# Side-chain changes in a nanobody designed against TraM

The target was the transcriptional repressor TraM from Phyllobacteriaceae.

Target sequence: MSAQNPARDRPAPSAERSIASLLENLSEVERERLAVDVIRQNRRYLEHAQTLFERLRNSDGAIAVHGDAGRNDLRHEYHFALVNLSGHHQVVRAVIDALGYVPDVPDATSSGETAQGLN

Starting nanobody, numbered sequentially along the chain: QVQLVESGGGLVQAGGSLRLSCAVSGRTSSLNAMGWFRQAPGKEREFVATIILLVGTTLYADSVKGRFTISRDTAKNMVFLQMNSLKIEDTALYYCAVSGSDRYPGIPEPSGYDYWGQGTQVTVSS

In silico complex, binder last:
Amino acid sequence: MSAQNPARDRPAPSAERSIASLLENLSEVERERLAVDVIRQNRRYLEHAQTLFERLRNSDGAIAVHGDAGRNDLRHEYHFALVNLSGHHQVVRAVIDALGYVPDVPDATSSGETAQGLN
Amino acid sequence: QVQLVESGGGLVQAGGSLRLSCAVSGRTSSLNAMGWFRQAPGKEREFVATIILLVGTTLYADSVKGRFTISRDTAKNMVFLQMNSLKIEDTALYYCAVSGSDRYPGIPEPSGYDYWGQGTQVTVSS
């Protein structure tokens, strides 16, 4: 009796559409294309959260103009953006772990702001 | 458990450049973001730039885009801020910050960062 212990080796097909399972059936080119798209989406989440943060900071200085109700809605949108960003960071981590490397993802809108975190 | 030491600040004329450095030491095995913040007198500490370590994504405050560049040297556990085309409005105490948790990696708030340096002063004169 070998490595067929059900408690240890049981697959979880109903528990997951895990990202690793989705990537398993794709070619390396297809996996990398998905990883690039996921990283680009993560950049949008980061920028969106920053935009909402800047609006909240500005609304503190303009409270008398916008009222408390509009500011509460903006705070809700910001917290929702943070929840989405936090969740999506886990998606990025899972995709990169399954791919095994980090693909190069150039900034489509600016060549002068390309990340230079390497020496 | 993590210590940060900034350097490279100083006095510089408007239009000039400076490069800030941050040495990160201690238990660095689970860091997920490194960034820079700044605080001018009478103002709140504000986001400048961050790098998400997992994928190398960078994010910049609108006020510094195109002028500042964040980078890192993974082998030396250092993070840098290259500041070009400096303006009088860039005068501030600049802080290095790192996050060791998955709570809001790369967010533009100080609350997303667990460890902070003591800061390095940048003064831009006309």
């Amino acid at each position: 009796m070998s490595a067929q212990n059900p408690a240890r080796d049981r697959p979880a097909p109903s528990a997951e559409r895990s990202i690793a399972s989705l990537l398993e059936n794709l070619s390396e080119v297809e996996r990398e294309r998905l990883a690039v798209d996921v990283i680009r989406q993560n950049r949008r989440y980061l920028e969106h959260a920053q935009t909402l943060f800047e609006r909240l900071r500005n609304s503190d200085g303009a409270i008398a103009v916008h009222g408390d109700a509009g500011r509460n809605d903006l705070r809700h949108e910001y917290h929702f953006a943070l929840v989405n960003l936090s969740g999506h960071h886990q998606v990025v981590r899972a995709v990169i772990d399954a791919l095994g490397y980090v693909p190069d993802v150039p900034d489509a809108t600016s060549s002068g702001e390309t990340a230079q975190g390497l020496n | 458990q993590v210590q940060l030491v900034e350097s490279g600040g100083g006095l510089v004329q408007a239009g000039g450049s400076l490069r800030l450095s941050c040495a990160v030491s201690g238990r660095t095995s689970s860091l997920n973001a490194m960034g820079w913040f700044r605080q001018a007198p009478g103002k709140e500490r504000e986001f400048v730039a961050t790098i998400i370590l997992l994928v190398g994504t960078t994010l910049y405050a609108d006020s510094v885009k195109g002028r500042f560049t964040i980078s890192r040297d993974t082998a030396k556990n250092m993070v840098f801020l290259q500041m070009n085309s400096l303006k009088i409005e860039d005068t501030a105490l600049y802080y290095c910050a790192v996050s060791g948790s998955d709570r809001y990696p790369g967010i533009p708030e100080p609350s997303g960062y667990d460890y902070w340096g003591q800061g390095t002063q940048v003064t831009v004169s006309s």

All structures and outcomes here came from computational prediction and may differ from real binding.

## Trial 1: L54Y/D102W

In the starting design, the initial template, L54 of CDR2 lay against target H89, V92 and R93, and D102 of CDR3 formed a salt bridge with target R93. With L54Y/D102W, the binder was predicted to grip more loosely. Y54 traded target H89 for I96, and W102 made a backbone hydrogen bond to target Q90. Added bulk and the lost charge pair may both have contributed.

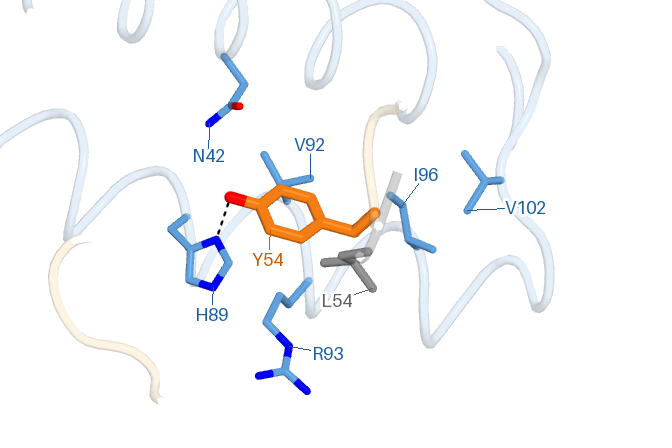
L54Y near target V92, R93 and I96, with the old side chain gray, the new one orange and target residues blue. Throughout, dashed lines are the polar contacts of just the one model drawn; the text follows the consensus of the predictions, so the two can differ.

## Trial 2: L54F/T57Y/P105T

Besides L54, this trial replaced T57 in CDR2, which touched target R43 and L46, and P105 in CDR3, which rested on target H89. The binding prediction for L54F/T57Y/P105T was essentially no change. F54 kept leucine's partners, Y57 hydrogen-bonded to target E47, and T105 made only marginal contact. Gains and losses may have canceled.

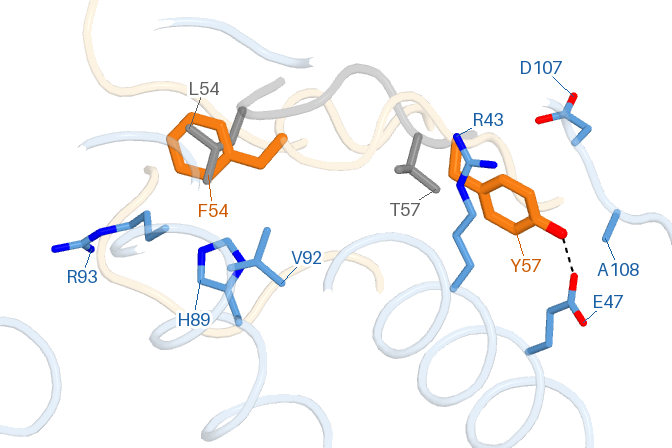
L54F/T57Y with target R43, E47, H89, V92 and R93.

## Trial 3: G106Q

G106 in CDR3 only grazed target L46. Carrying G106Q, the binder was expected to attach about as firmly as the template. The glutamine found no lasting partner, which probably left its amide with little to contribute.

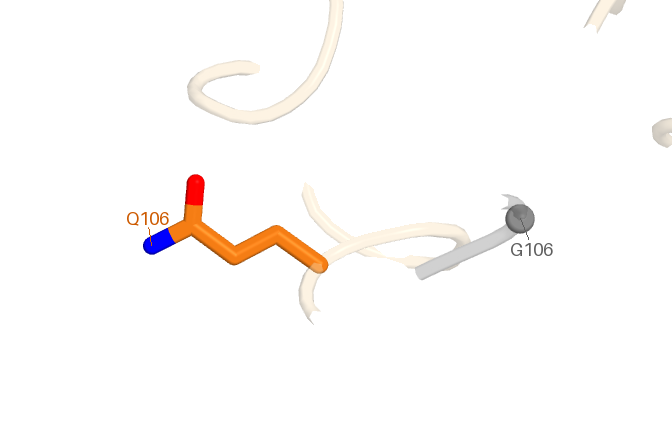
G106Q, with the old binder laid onto the new pose and no target residue near enough to draw.

## Trial 4: T58M/D102T

T58 in CDR2 brushed target E113 and A115, while D102 paired with target R93. The T58M/D102T variant was modelled to bind about as strongly as the template. M58 stayed peripheral, and T102 made a backbone hydrogen bond to target Q90. The salt bridge thus appeared dispensable here, perhaps offset by new contacts from binder L54 and V55.

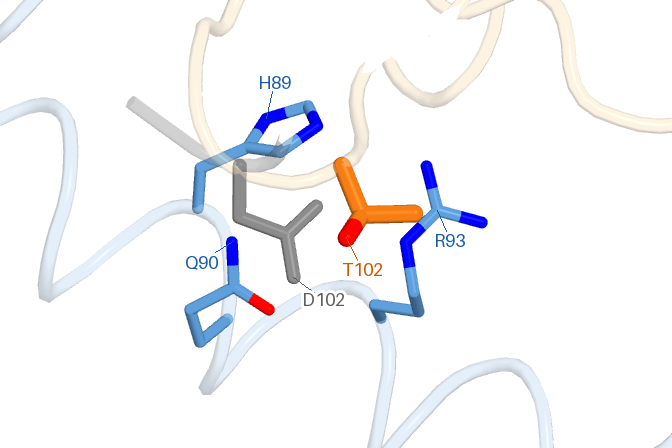
D102T with target H89, Q90 and R93.

## Trial 5: I107L

I107 in CDR3 sat at the edge of target L82 and L85. After I107L, the predicted grip was about as tight as before. Leucine settled against target L82, but binder E46 lost its salt bridge to target R57, possibly canceling a small hydrophobic gain.

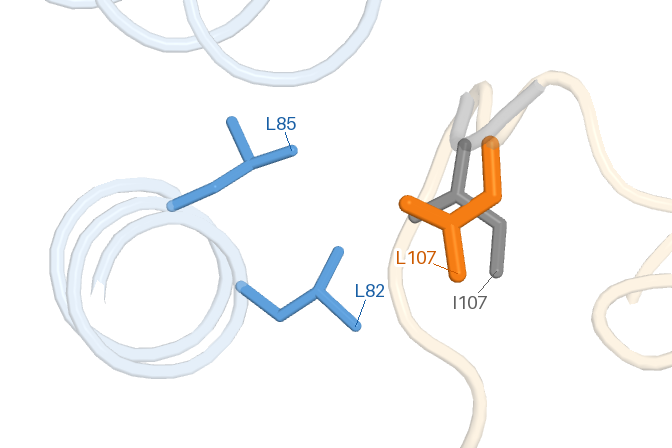
I107L beside target L82 and L85.

## Trial 6: L54Q/T57Q

L54 covered target H89, V92 and R93, and T57 met target R43 and L46. The computed result for L54Q/T57Q was a loss of binding. Q57 retained threonine's partners, whereas Q54 only skimmed target R93 and V102. A polar amide at 54 probably suited this partly hydrophobic patch poorly, although neither change was tested alone.

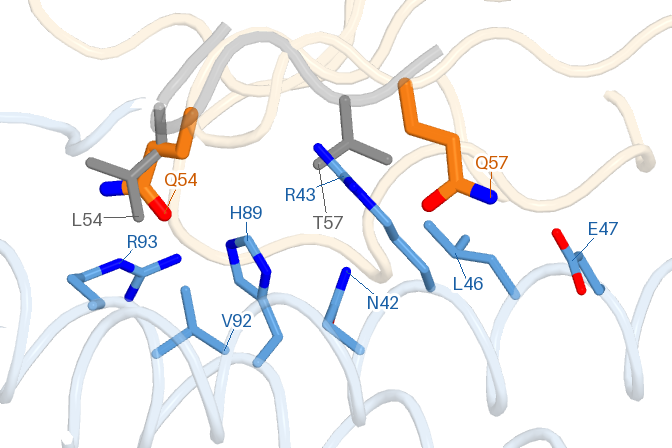
L54Q/T57Q with target R43, L46, H89, V92 and R93.

## Trial 7: I52K/L54D/D102G

I52 in CDR2 rested on target L46, L54 on the patch around target V92, and D102 paired with target R93. Carrying I52K/L54D/D102G, the binder was predicted to attach far less firmly. No reliable pose emerged. Placing charges at hydrophobic contacts while removing a salt bridge was a plausible cause.

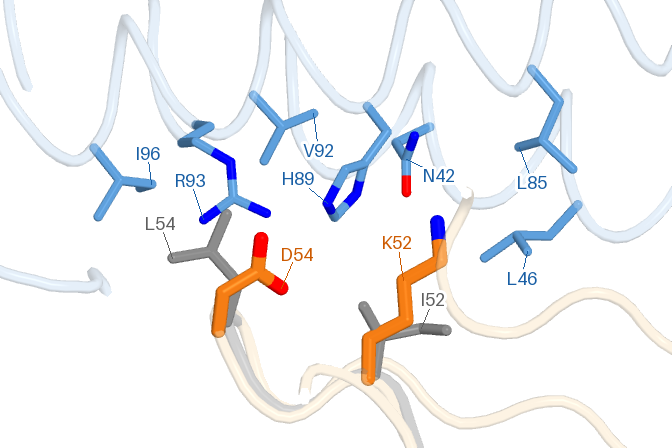
I52K/L54D laid onto the earlier pose, near target L46, H89, V92 and R93.

## Trial 8: I52G/L54P/G106Y

I52 and L54 supplied CDR2's contacts with target L46 and V92, respectively, while G106 scarcely reached target L46. The I52G/L54P/G106Y variant was expected to bind less strongly than the template. G52 lost contact, and P54 touched target R93 and I96. Y106 hydrogen-bonded to target N42 and lay against L46, L85 and H89, apparently without compensating for the smaller CDR2 side chains.

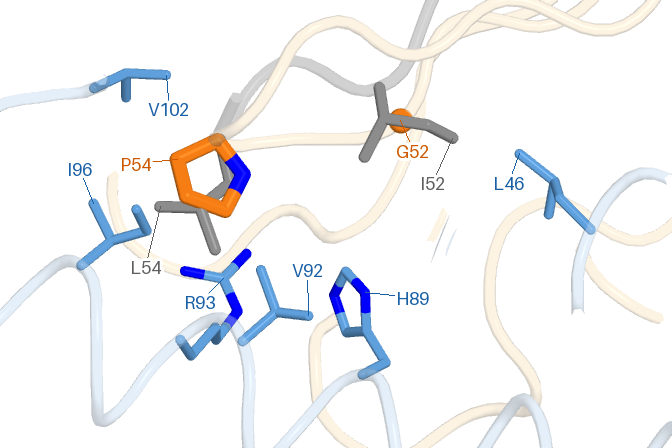
I52G/L54P with target L46, V92, R93 and I96.

## Trial 9: P108D

P108 in CDR3 lay against target Q50 and F53. Once P108D was made, the modelled grip was far looser, and the binder could not be placed with confidence. A carboxylate was probably costly to bury beside the target's aromatic ring.

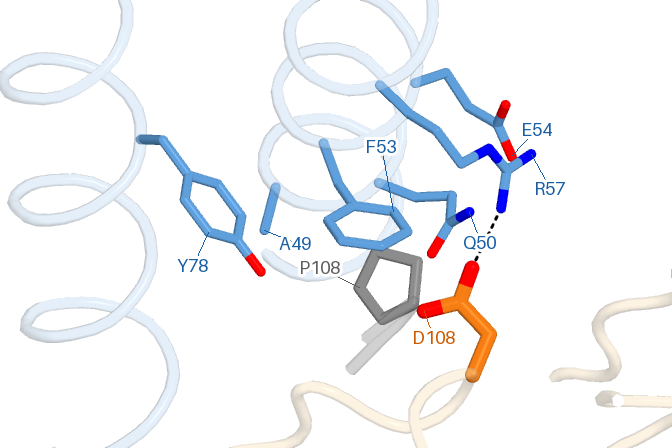
P108D near target Q50, F53 and E54.

## Trial 10: T57Y/L59Y

T57 touched target R43 and L46, and nearby L59 spanned target L46, E47 and Q50. The prediction for T57Y/L59Y was little change in binding. Y57 extended to target E47, while Y59 kept only Q50. The rings seemed to redistribute contact along this helix rather than add to it.

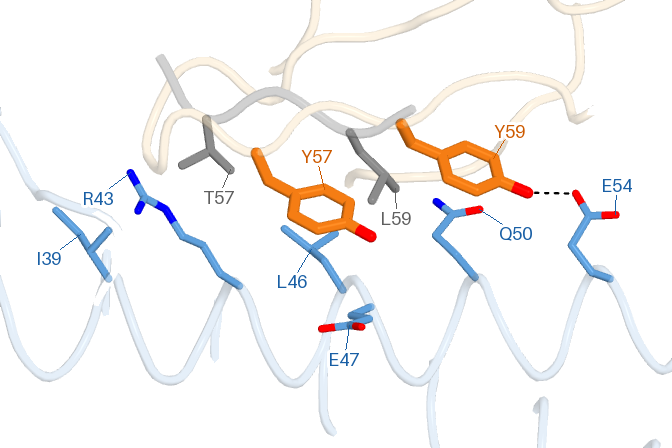
T57Y/L59Y with target R43, L46, E47 and Q50.

## Trial 11: T58P/D102S/E109Y

T58 was peripheral, D102 paired with target R93, and E109 in CDR3 lay against target F53 and hydrogen-bonded to Y78. With T58P/D102S/E109Y, the binder was expected to attach much less firmly. No dependable pose was found. Because D102T had been tolerated, backbone strain from proline or disruption of E109's hydrogen bond seemed likelier causes.

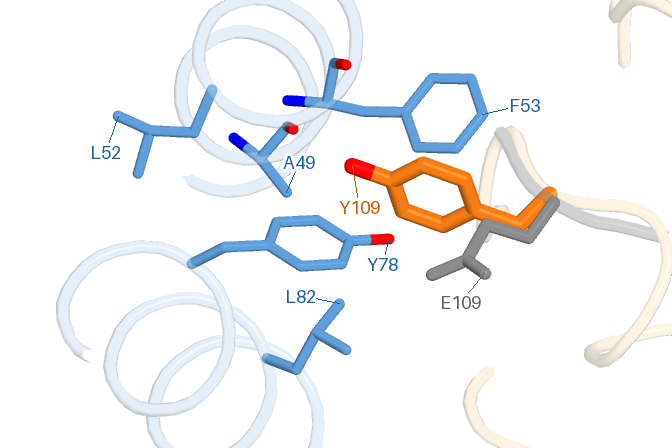
E109Y laid onto the earlier pose, near target F53, Y78 and L82.

## Trial 12: L59F/Y104F/G106P

L59 contacted target L46, E47 and Q50, while Y104 and G106 in CDR3 barely reached target S86 and L46, respectively. The L59F/Y104F/G106P variant was predicted to bind less strongly than the template. F59 lost target E47, neither F104 nor P106 held a contact, and binder E46 lost its salt bridge. Proline may have distorted the loop, but its effect was not isolated.

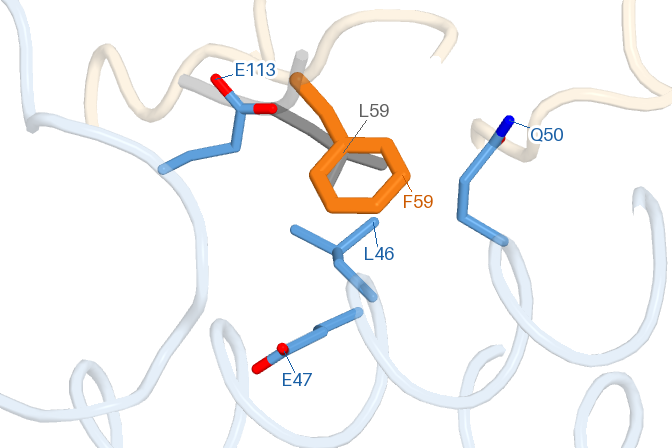
L59F with target L46, E47 and Q50.

## Trial 13: L54Q/L59F/D102T

L54 and D102 both engaged target R93, and L59 spanned target L46, E47 and Q50. With L54Q/L59F/D102T, the computed grip was far looser than the template's. The pose was too uncertain to assign contacts. L54Q and L59F had each appeared in variants predicted to be weaker, so their costs may have accumulated.

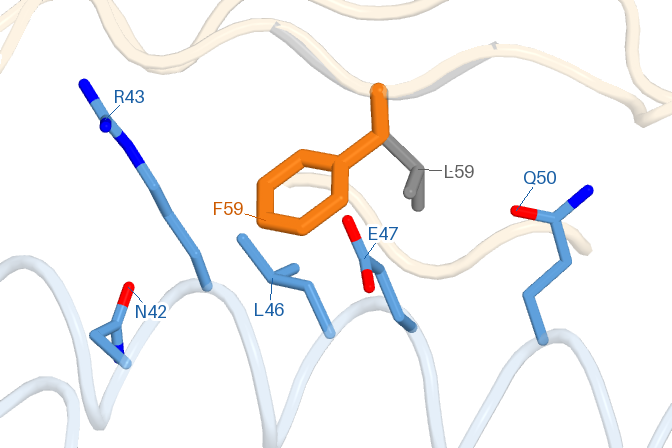
L59F laid onto the earlier pose, near target L46, E47 and Q50.

## Trial 14: I51G

I51 in CDR2 had no sustained contact with the target. The binding prediction for I51G was a gain, and this variant became the template. Glycine made no contact either, but the pose shifted: binder L54 reached target I96, and binder V55 met target N42 and made a backbone hydrogen bond to R43. Glycine may have let CDR2 resettle, although the same contacts arose in trial 4 without benefit and so did not fully explain the result.

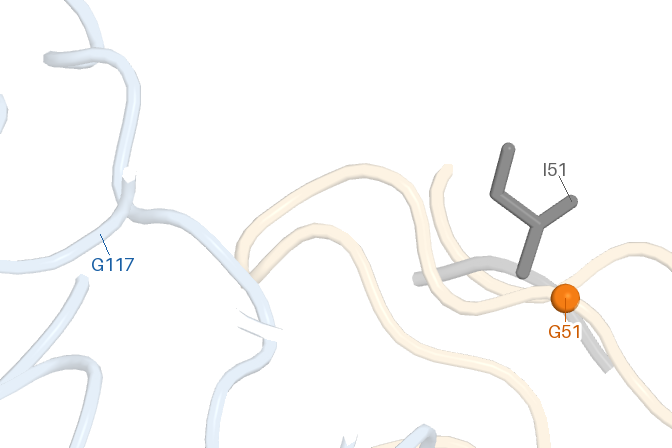
I51G with target G117.

## Trial 15: P108F

In the I51G template, P108 still lay against target Q50 and F53. Carrying P108F, the binder was modelled to attach with about equal firmness. The ring additionally reached target A49, but binder residues 105, 107 and 109 each lost contact with part of the target, probably offsetting the added surface.

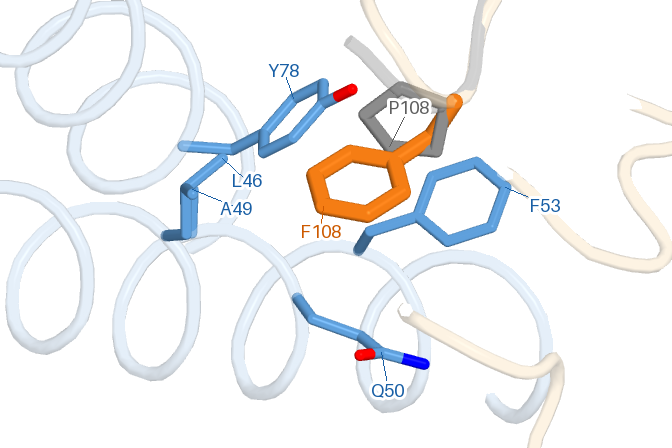
P108F with target A49, Q50 and F53.

## Trial 16: T57Y/P105I/P108F

In the template, T57 touched target R43, P105 lay along target L85, S86 and H89, and P108 met target Q50 and F53. The T57Y/P105I/P108F variant was predicted to bind more strongly and became the new template. Y57 covered target R43, L46 and E47, hydrogen-bonding to the last. F108 added target A49, while I105 made only light contact. P108F alone had been neutral, as had earlier combinations containing T57Y, so the broader aromatic coverage may have paid off only in this context.

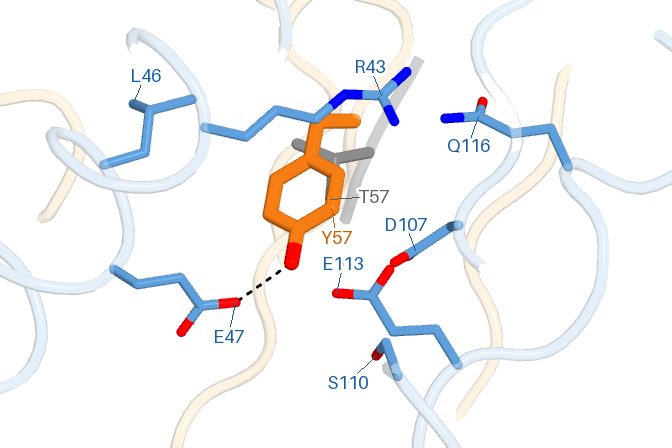
T57Y with target R43, L46 and E47.

## Trial 17: Y104L/G106W/F108Y

Y104 now hydrogen-bonded to target N42 and lay against L85 and H89, G106 grazed target L82, and F108 covered target A49, Q50 and F53. After Y104L/G106W/F108Y, the expected grip was about as tight as the template's. L104 lost the hydrogen bond, W106 met target H79 and L82, and Y108 hydrogen-bonded to the target backbone at L46 and Q50. The contacts, more extensive overall, did not explain the lack of gain.

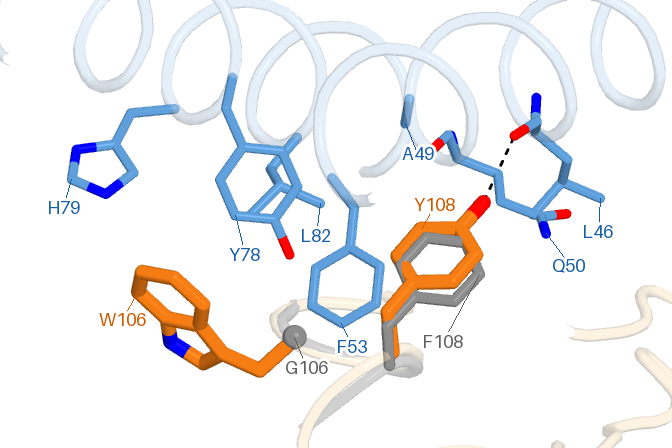
G106W/F108Y with target Q50, F53, H79 and L82.

## Trial 18: G106A/I107P

G106 and I107 lightly touched target L82 and L46, respectively. The computed result for G106A/I107P was a gain in binding, and both changes were kept. A106 remained marginal, P107 rested on target L85, and binder I105 gained a backbone hydrogen bond to target S86. Binder N32 and D102 engaged target R93, though they had also done so in trial 17. Together, alanine and proline may have stiffened CDR3 in a shape suited to the helix.

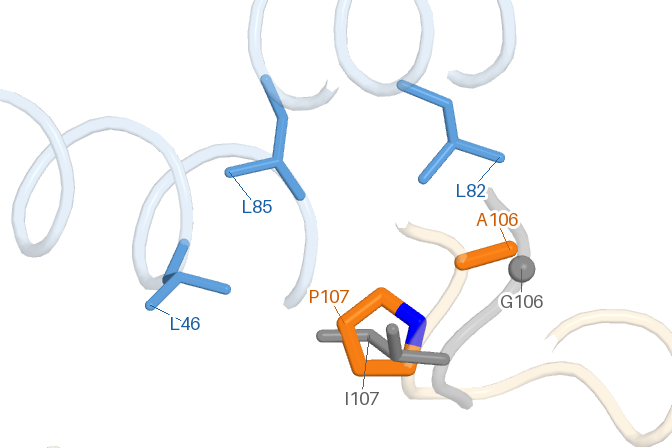
G106A/I107P with target L46, L82 and L85.

## Final design and target preferences

The best design carried I51G/T57Y/P105I/G106A/I107P/P108F. It had a confidently modelled interface and was predicted to bind far better than the start.

Final sequence: QVQLVESGGGLVQAGGSLRLSCAVSGRTSSLNAMGWFRQAPGKEREFVATGILLVGYTLYADSVKGRFTISRDTAKNMVFLQMNSLKIEDTALYYCAVSGSDRYIAPFEPSGYDYWGQGTQVTVSS

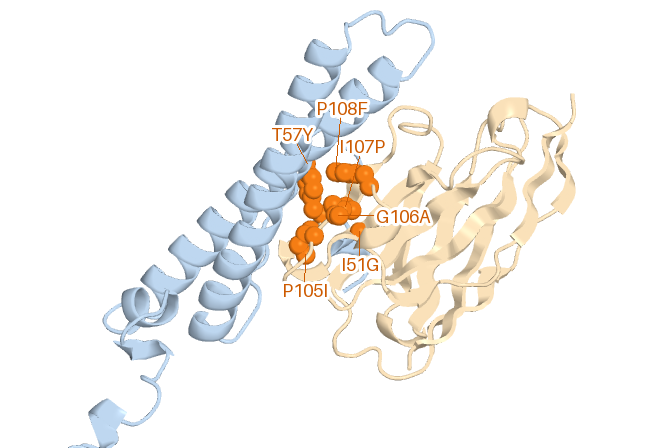
The final complex, with the target pale blue, the binder pale orange and the changed side chains as orange spheres.

In CDR2, the predictions favored hydrophobic side chains: I52 and L59 on target L46, V55 by target I39, and L54 on the target patch of H89, V92, R93 and I96. They also favored glycine at binder position 51 and, in combination, Y57 hydrogen-bonded to target E47.

In CDR3, they favored nonpolar I105 and P107 against target L85, with small A106 between them, and a ring at 108 against target Q50 and F53. The final polar contacts included binder E109 with target Y78, binder N32 and D102 with target R93, and binder E46 with target R57, although both salt bridges could be lost in otherwise comparable designs.

The clearest change to avoid was aspartate at binder position 108. Less certainly, since they came in combinations, the predictions disfavored charge or glycine at 52, polar residues or proline at 54, phenylalanine at 59 and tyrosine at 109.